# Mutating a nanobody against a Helicobacter RelE/StbE-family toxin, one design at a time

The target is an addiction module toxin of the RelE/StbE family from Helicobacter (possibly one domain of it): MKVQNQRVFLELKKLCQMTSLFKRMLKSLNPQDLSKLKIMIRTILSGKQLPRNYAKHPLKSQATYLDCHVRPDLVLIYRHDNSGLLLVDLGKHNKVFKK

The starting nanobody, numbered straight along the chain: QVQLVESGGGPVEAGGSLRLSCAASGRISNNYIMAWFRQAPGKEREFLSVLSWSVGILSIADSVKGRFTMSRDPAKITVYLQMNGLKPEDTAVYYCAARPFGGPDDVDFDDSWSDWGQGTQVTVSS

Structure prediction before any mutation:
Amino acid sequence: MKVQNQRVFLELKKLCQMTSLFKRMLKSLNPQDLSKLKIMIRTILSGKQLPRNYAKHPLKSQATYLDCHVRPDLVLIYRHDNSGLLLVDLGKHNKVFKK
Amino acid sequence: QVQLVESGGGPVEAGGSLRLSCAASGRISNNYIMAWFRQAPGKEREFLSVLSWSVGILSIADSVKGRFTMSRDPAKITVYLQMNGLKPEDTAVYYCAARPFGGPDDVDFDDSWSDWGQGTQVTVSS
Repeated sequence: MKVQNQRVFLELKKLCQMTSLFKRMLKSLNPQDLSKLKIMIRTILSGKQLPRNYAKHPLKSQATYLDCHVRPDLVLIYRHDNSGLLLVDLGKHNKVFKK
Repeated sequence: QVQLVESGGGPVEAGGSLRLSCAASGRISNNYIMAWFRQAPGKEREFLSVLSWSVGILSIADSVKGRFTMSRDPAKITVYLQMNGLKPEDTAVYYCAARPFGGPDDVDFDDSWSDWGQGTQVTVSS
């Protein structure tokens, strides 16, 4: 994992949960998109309302998933419930929203 | 610049419950996140849970998931740690901590926890 991506990963472990899919996508994220992701996560943690989309996730889960656009073609899928914040998927629009 | 005061610790029998409180004052704002840690004698400080004032619980450590929950009361500017099913290995000093996360140029997630309470002792007897 790149040094900057590793630093973000270690900090996110202190703040939320991550799926193995999200961890893999974070590992390969380029520096520009990594910076945008950090801003997006800070926005989520501050409770500001983001453009909300209800996304169907391929996992068999009854949990409601949320999405946000880190940039126009980079989407973060996440879930927030009584167990905390879970980062689920990160990737291009067409890959994230396909089954 | 944030003052934190923990309370609610004390002796408790195994299997029992305690609710810890952390009253915050000073220059606290909705841009702060709050956490609980604990430190047993001779061990390193262990992260337990973290909460945002705006969105609520963010994470709970696997070691206490299902037994501990963290909550908040914005009107009293207080966070809580509800501890159920206590075990002797939960014996520790419990600390509340706070840090900002929305300041200018805060693009670095490596910021340390800057404000700590004095701690409250929890002692679980077998």

Everything below, structures and outcomes alike, is computed; none of it was measured in a lab.

## L58A and V107I

Change: L58A with V107I, made on the starting design. Predicted effect on the binder's hold on the target: looser. The running best stays the starting design. Leu58, in CDR2, packs against the target's Leu45 and pairs backbone to backbone with its Leu85. Val107, in CDR3, makes a backbone hydrogen bond to the target's Lys38. The model settles on no clear position for either replacement. Alanine's smaller side chain probably covers less of Leu45, but the two mutations can't be separated here.

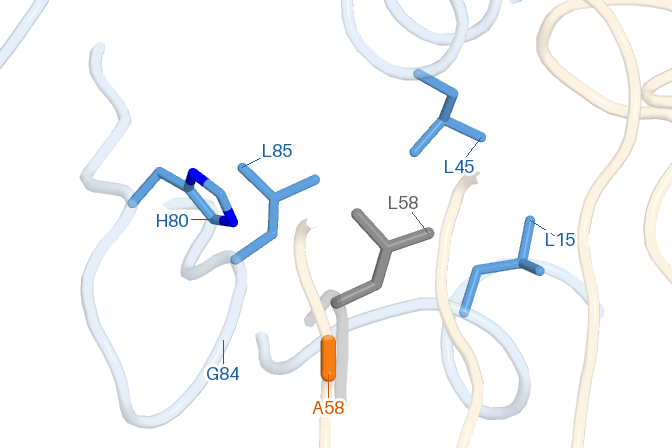
Close-up of L58A laid onto the earlier design's pose, with the old side chain in gray, the new one in orange and the target's Leu15, Leu45, His80, Gly84 and Leu85 in blue. Dashes in these pictures mark polar contacts in a single prediction; the text counts only contacts that most of the models share.

## I57E

With I57E, the predicted affinity of the binder for the target falls, so the running best is unchanged. Ile57 sits in CDR2, where its side chain packs on the target's Asn82 and Gly84 while its backbone hydrogen-bonds to His80. Glu57 has no reliable modelled placement. A likely reason for the drop is that a charged side chain is a poor substitute for a greasy one in a packed spot.

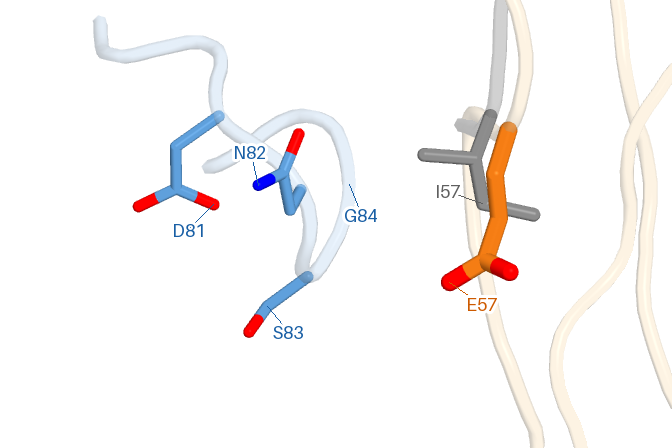
Close-up of I57E laid onto the earlier design's pose, with the target's Asp81, Asn82, Ser83 and Gly84.

## G103R and D110E

Provided G103R and D110E are present, the binder's hold on the target is predicted to loosen. The running best stays put. Both positions are in CDR3 and have only light contact with the target: Gly103 near Arg42, Asp110 near Glu11. Neither new side chain gets a trustworthy position. G103R does put a positive charge in the neighborhood of the target's own Arg42, which may repel it, though D110E could share the blame.

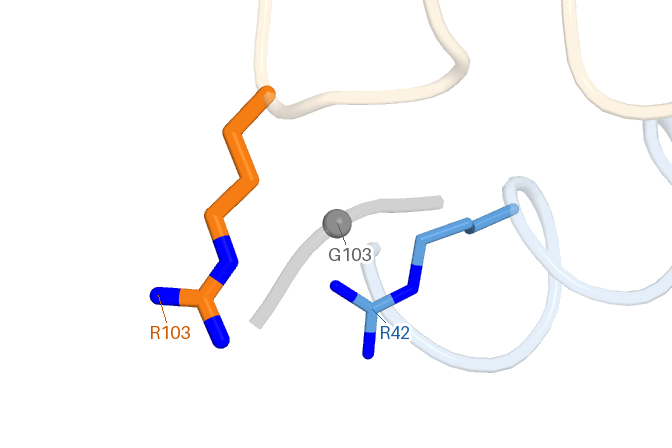
Close-up of G103R laid onto the earlier design's pose, with the target's Arg42.

## I57F and V107L

Change: I57F with V107L. Predicted effect on the binder's hold on the target: tighter. This becomes the running best, and both mutations carry forward. Phe57 keeps the backbone hydrogen bond to the target's His80 and now packs on Ser83 and Gly84 instead of Asn82 and Gly84. Leu107 gives up the backbone hydrogen bond to Lys38 and packs on Ile39. Elsewhere in the binder, Ser54 picks up a hydrogen bond to the backbone of Leu45, and the backbones of Phe101 and Asp108 each gain one to Arg42. The larger nonpolar side chains plausibly help, but this design alone doesn't say which one matters.

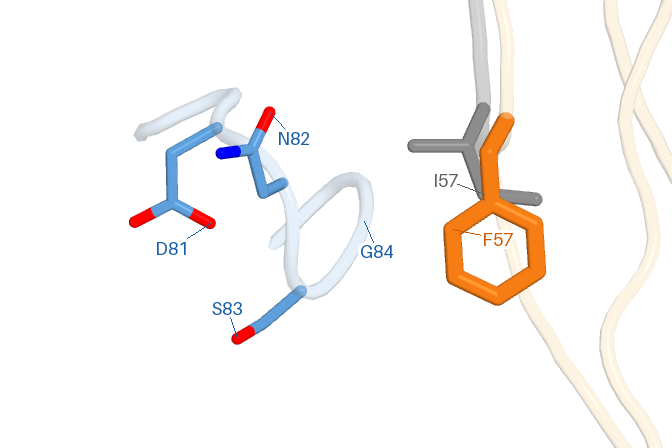
Close-up of I57F, with the target's Asp81, Asn82, Ser83 and Gly84.

## F101R and D110S

With F101R and D110S, the predicted affinity of the binder for the target falls a long way. The running best is kept. Phe101, in CDR3, packs on the target's Arg42 and Leu45 and hydrogen-bonds to Arg42 through its backbone. Asp110 only brushes Glu11 and Arg42. The model can't place either replacement with confidence. Swapping an aromatic ring for a positive charge beside the target's Arg42 is a reasonable suspect, but D110S came along with it.

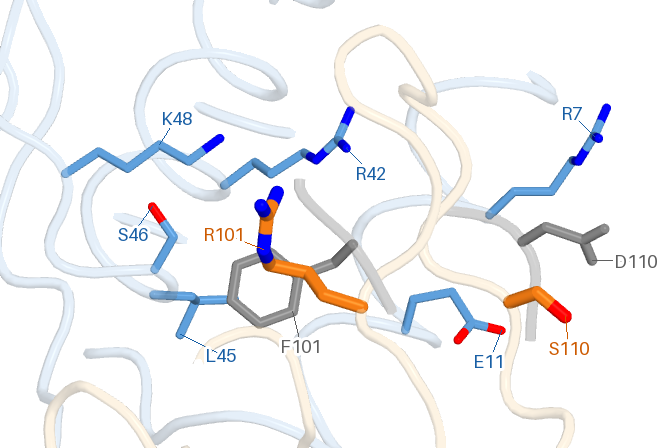
Close-up of F101R and D110S, with the target's Arg7, Glu11, Arg42, Leu45, Ser46 and Lys48.

## N31W and F57N

Provided N31W and F57N are present, the binder's hold on the target is predicted to loosen severely. The running best doesn't move. Asn31, in CDR1, lies at the edge of the contact, just grazing the target's Ser46 and Lys48. Phe57 is the CDR2 residue packed on Ser83 and Gly84. Both new side chains lack a dependable pose. Asparagine is smaller and polar, so it probably can't replace the ring's packing, but the bulky Trp31 may also contribute.

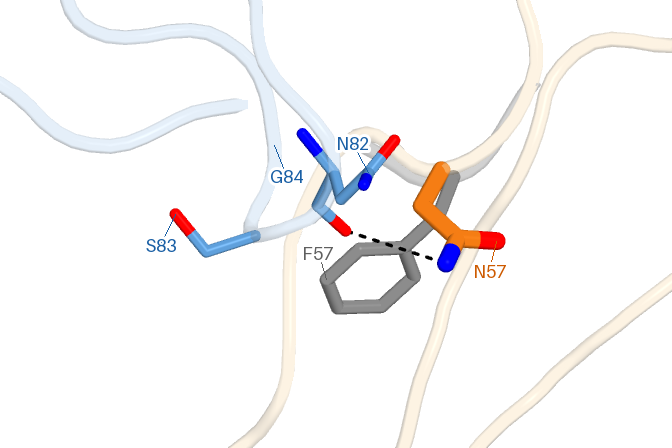
Close-up of F57N, with the target's Asn82, Ser83 and Gly84.

## I33L

Change: I33L. Predicted effect on the binder's hold on the target: tighter. It becomes the running best, and Leu33 carries forward. The contacts don't explain why. Residue 33, in CDR1, touches the target's Leu15 only lightly both before and after. Nearby, Ser59 now packs on Leu15 but loses its hydrogen bond to Gln17. Ser54 loses its bond to the backbone of Leu45, and the backbone of Phe101 loses its bond to Arg42. On paper that looks like a net loss, a good reminder that counting contacts isn't the same as predicting affinity.

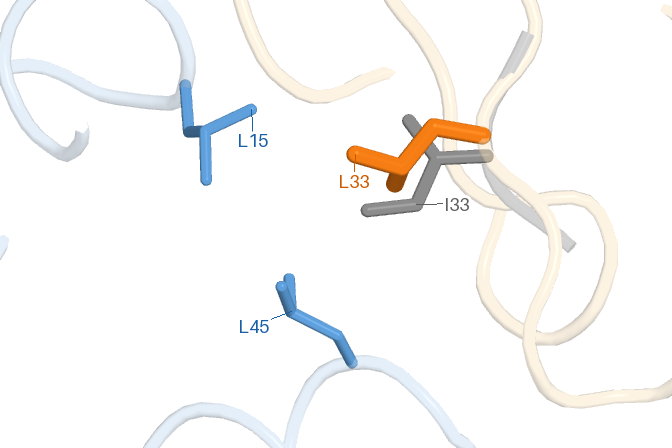
Close-up of I33L, with the target's Leu15 and Leu45.

## F101Q and F109Y

With F101Q and F109Y, the predicted affinity of the binder for the target falls, and the running best remains as it was. Both residues are in CDR3. Phe101 packs on the target's Arg42, Leu45 and Ser46, while Gln101 keeps only Leu45. Phe109 packs on Glu11, Leu12, Leu15, Lys38 and Arg42, while Tyr109 keeps only Arg42. Ser54 regains its hydrogen bond to the backbone of Leu45, and Asp108 gains a salt bridge with Lys38. The lost packing probably outweighs those gains, but the split between the two mutations is unknown.

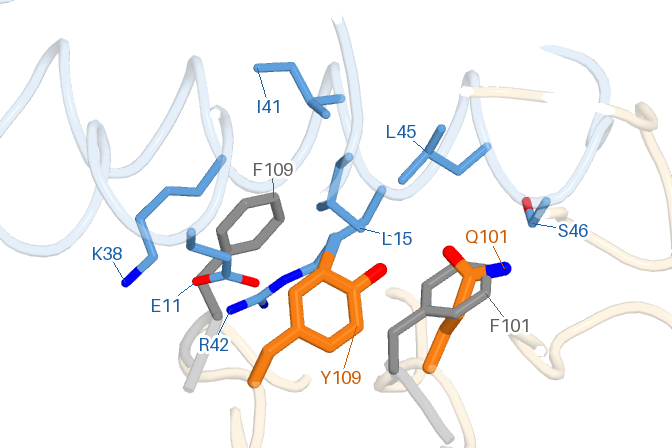
Close-up of F109Y and F101Q, with the target's Glu11, Leu15, Lys38, Ile41, Arg42, Leu45 and Ser46.

## F57Y and D108E

Provided F57Y and D108E are present, the binder's hold on the target is predicted to stay about the same. The running best is retained, with Phe57 and Asp108. Tyr57 reproduces Phe57's contacts: the backbone hydrogen bond to the target's His80 and packing on Ser83 and Gly84. In CDR3, Glu108 trades a backbone hydrogen bond to Arg42 for a salt bridge with Lys38, and Ser59 gains a hydrogen bond to the backbone of Lys14. Tyrosine is still aromatic, which likely explains why it fits here.

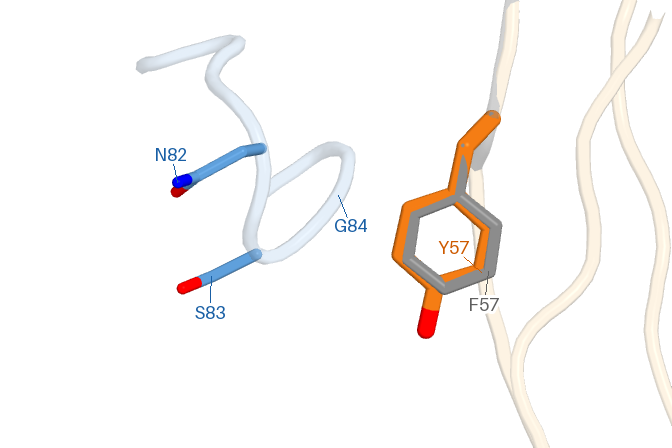
Close-up of F57Y, with the target's Asn82, Ser83 and Gly84.

## G56S and F101Y

Change: G56S with F101Y. Predicted effect on the binder's hold on the target: much looser. The running best stands. Gly56, in CDR2, lightly touches the target's His80, and Ser56 holds no steady contact at all. In CDR3, Tyr101 keeps Phe101's packing on Arg42 and Leu45 but loses Ser46. Those changes look small next to the size of the predicted drop, so the contacts don't fully account for it, and neither mutation can be singled out.

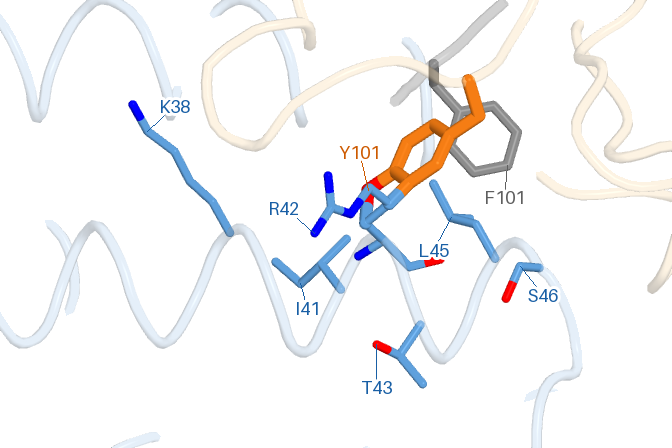
Close-up of F101Y, with the target's Lys38, Ile41, Arg42, Thr43, Leu45 and Ser46.

## S54A and D106S

With S54A and D106S, the predicted affinity of the binder for the target stays roughly where it was. The running best keeps Ser54 and Asp106. Ala54, in CDR2, still packs on the target's Ser46 but loses the hydrogen bond to that residue's backbone. Asp106, in CDR3, has a salt bridge, a backbone hydrogen bond and packing, all with Arg42; Ser106 merely grazes it. That's a lot of polar contact to lose for no clear predicted cost, so these interactions may contribute little here.

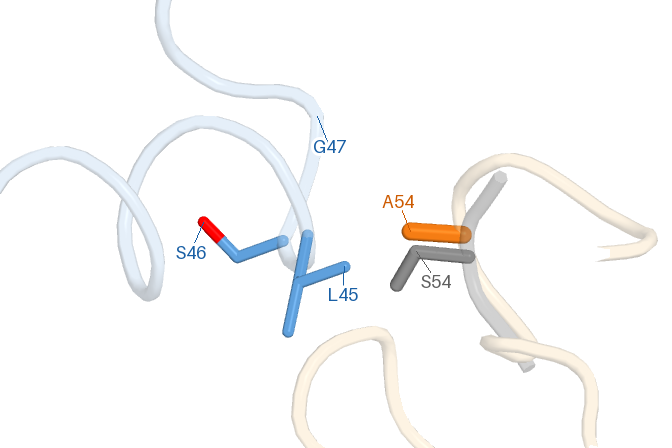
Close-up of S54A, with the target's Leu45, Ser46 and Gly47.

## F57I

Provided F57I is present, the binder's hold on the target is predicted to loosen dramatically. The running best keeps Phe57. This mutation restores the starting residue on its own, so it isolates the position. Ile57 still makes the backbone hydrogen bond to the target's His80 and packs on Asn82 and Gly84 rather than Ser83 and Gly84. Ser59 regains a hydrogen bond to Gln17, while Phe109 loses its packing on Leu15. The likely reason is the missing aromatic ring, and the result supports Phe57 as a real contributor to the earlier I57F and V107L gain.

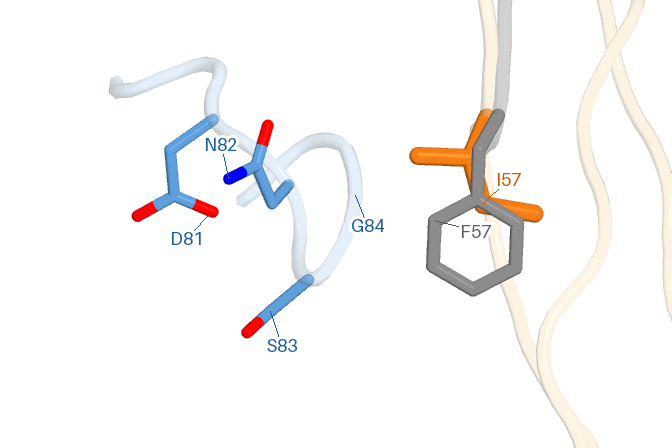
Close-up of F57I, with the target's Asp81, Asn82, Ser83 and Gly84.

## G56Y and D105F

Change: G56Y with D105F. Predicted effect on the binder's hold on the target: far looser. The running best is untouched. Gly56 lies lightly against the target's His80, and Asp105, in CDR3, just reaches Ile39. Neither large aromatic replacement has a pose worth trusting. Bulk forced in where glycine sat is a plausible problem, though D105F may be at fault too.

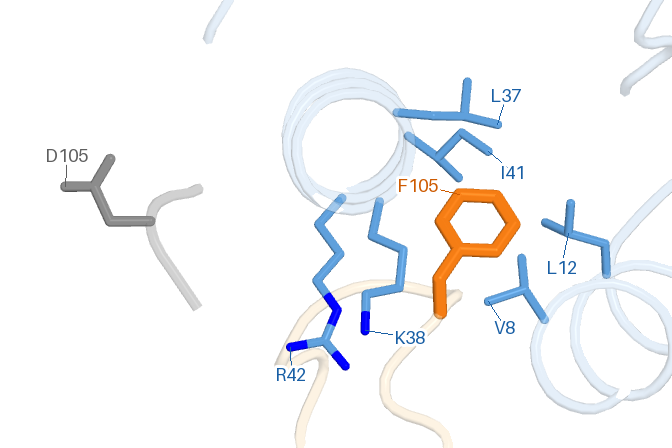
Close-up of D105F laid onto the earlier design's pose, with the target's Val8, Leu12, Leu37, Lys38, Ile41 and Arg42.

## V55I and D110L

With V55I and D110L, the predicted affinity of the binder for the target rises. This is the new running best, and both mutations carry forward. In CDR2, Ile55 keeps Val55's packing on the target's Leu45 and His80 and adds Ile44, which fits its slightly larger nonpolar side chain. In CDR3, residue 110 moves from a light touch on Arg42 to a light touch on Glu11. Leu107 also packs on Ile41, and Asp108 gains a salt bridge with Lys38. Ile55 has the clearer contact gain, but the pair was never split.

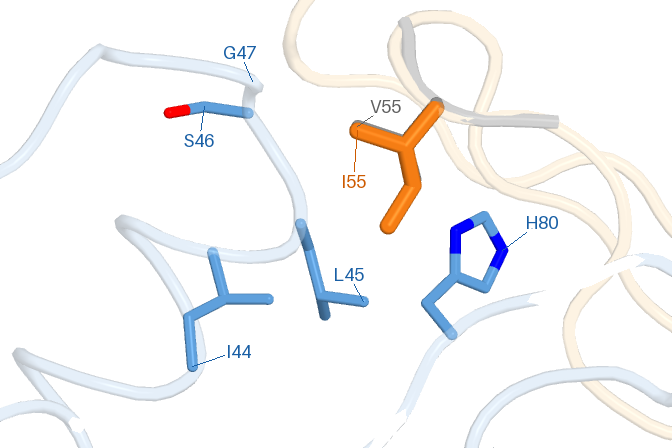
Close-up of V55I, with the target's Ile44, Leu45, Ser46, Gly47 and His80.

## L58F and D111Y

Provided L58F and D111Y are present, the binder's hold on the target is predicted to weaken greatly. The running best is kept. Leu58 packs on the target's Leu15, Leu45 and Leu85 and pairs with Leu85 through the backbone. Asp111, in CDR3, forms a salt bridge with Lys14. The model gives no firm placement for either new residue. Tyrosine can't supply aspartate's negative charge to Lys14, and phenylalanine may be too big for leucine's place; either or both could be behind the drop.

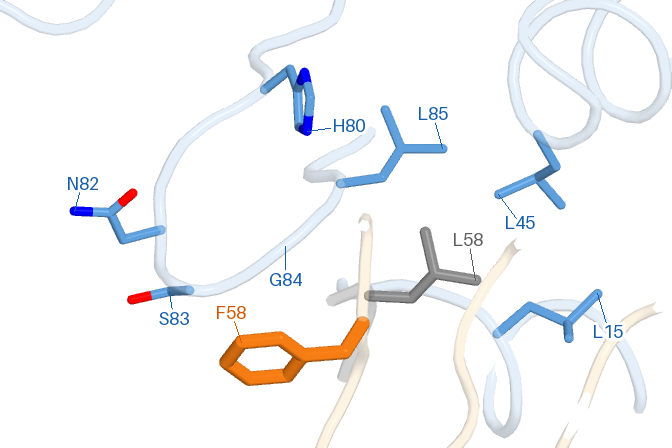
Close-up of L58F, with the target's Leu15, Leu45, His80, Asn82, Ser83, Gly84 and Leu85.

## G56N

Change: G56N. Predicted effect on the binder's hold on the target: drastically looser. The running best keeps Gly56. This time the position is tested alone. Glycine only skims the target's His80, and Asn56 has no well-defined modelled pose, so the contacts can't show what goes wrong. The simplest inference is that there's little room for a side chain here.

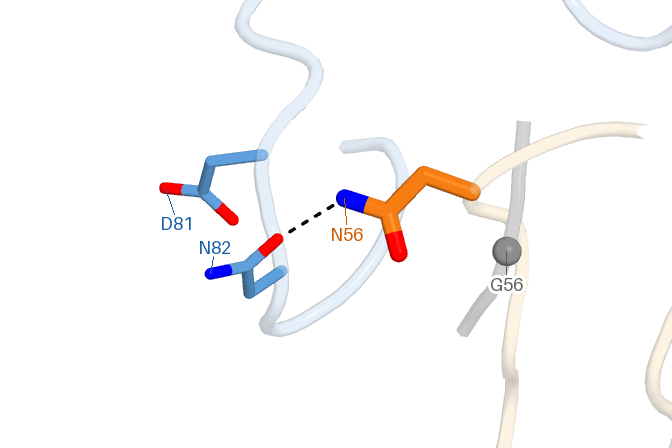
Close-up of G56N, with the target's Asp81 and Asn82.

## The overall best

The best design is the one that introduced V55I and D110L. It differs from the start by I33L, V55I, I57F, V107L and D110L, and is predicted to bind far better than the start, with moderate confidence in its modelled interface.

The final sequence: QVQLVESGGGPVEAGGSLRLSCAASGRISNNYLMAWFRQAPGKEREFLSVLSWSIGFLSIADSVKGRFTMSRDPAKITVYLQMNGLKPEDTAVYYCAARPFGGPDDLDFLDSWSDWGQGTQVTVSS

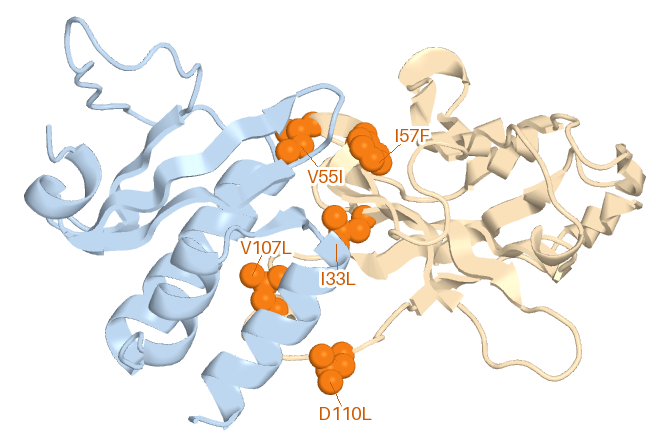
The whole final complex, with the target in pale blue, the binder in pale orange and the side chains that differ from the start as orange spheres.

## What this target wants from a binder

The predictions favor a mostly nonpolar CDR2 surface. Position 57 wants an aromatic side chain against the target's Ser83 and Gly84: Phe clearly beats Ile when tested alone, and Tyr looks equivalent, though it was tried alongside D108E. Avoid Glu there, and probably Asn. Keep Gly56, since Asn alone is costly and Ser and Tyr fared badly in pairs. Leu58 looks well sized for the target's Leu15, Leu45 and Leu85, with Ala and Phe both losing ground, each in a pair. Ile55 is favored beside Ile44, Leu45 and His80, with the caveat that it arrived with D110L.

In CDR1, Leu33 is favored over Ile for reasons the contacts don't reveal.

In CDR3, keep Phe101 against Arg42, Leu45 and Ser46. Arg, Gln and Tyr all came out worse, though never alone. Phe109 is also worth keeping, on weaker evidence. Leu107 is a sensible nonpolar choice near Lys38, Ile41 and Arg42, but its own share is unproven. Acidic residues suit the target's lysines: Asp108 or Glu108 can pair with Lys38, and Asp111 with Lys14. Adding positive charge near Arg42 looks unwise. The polar contacts of Ser54 and Asp106 seem more expendable, since losing both together changes little in the predictions.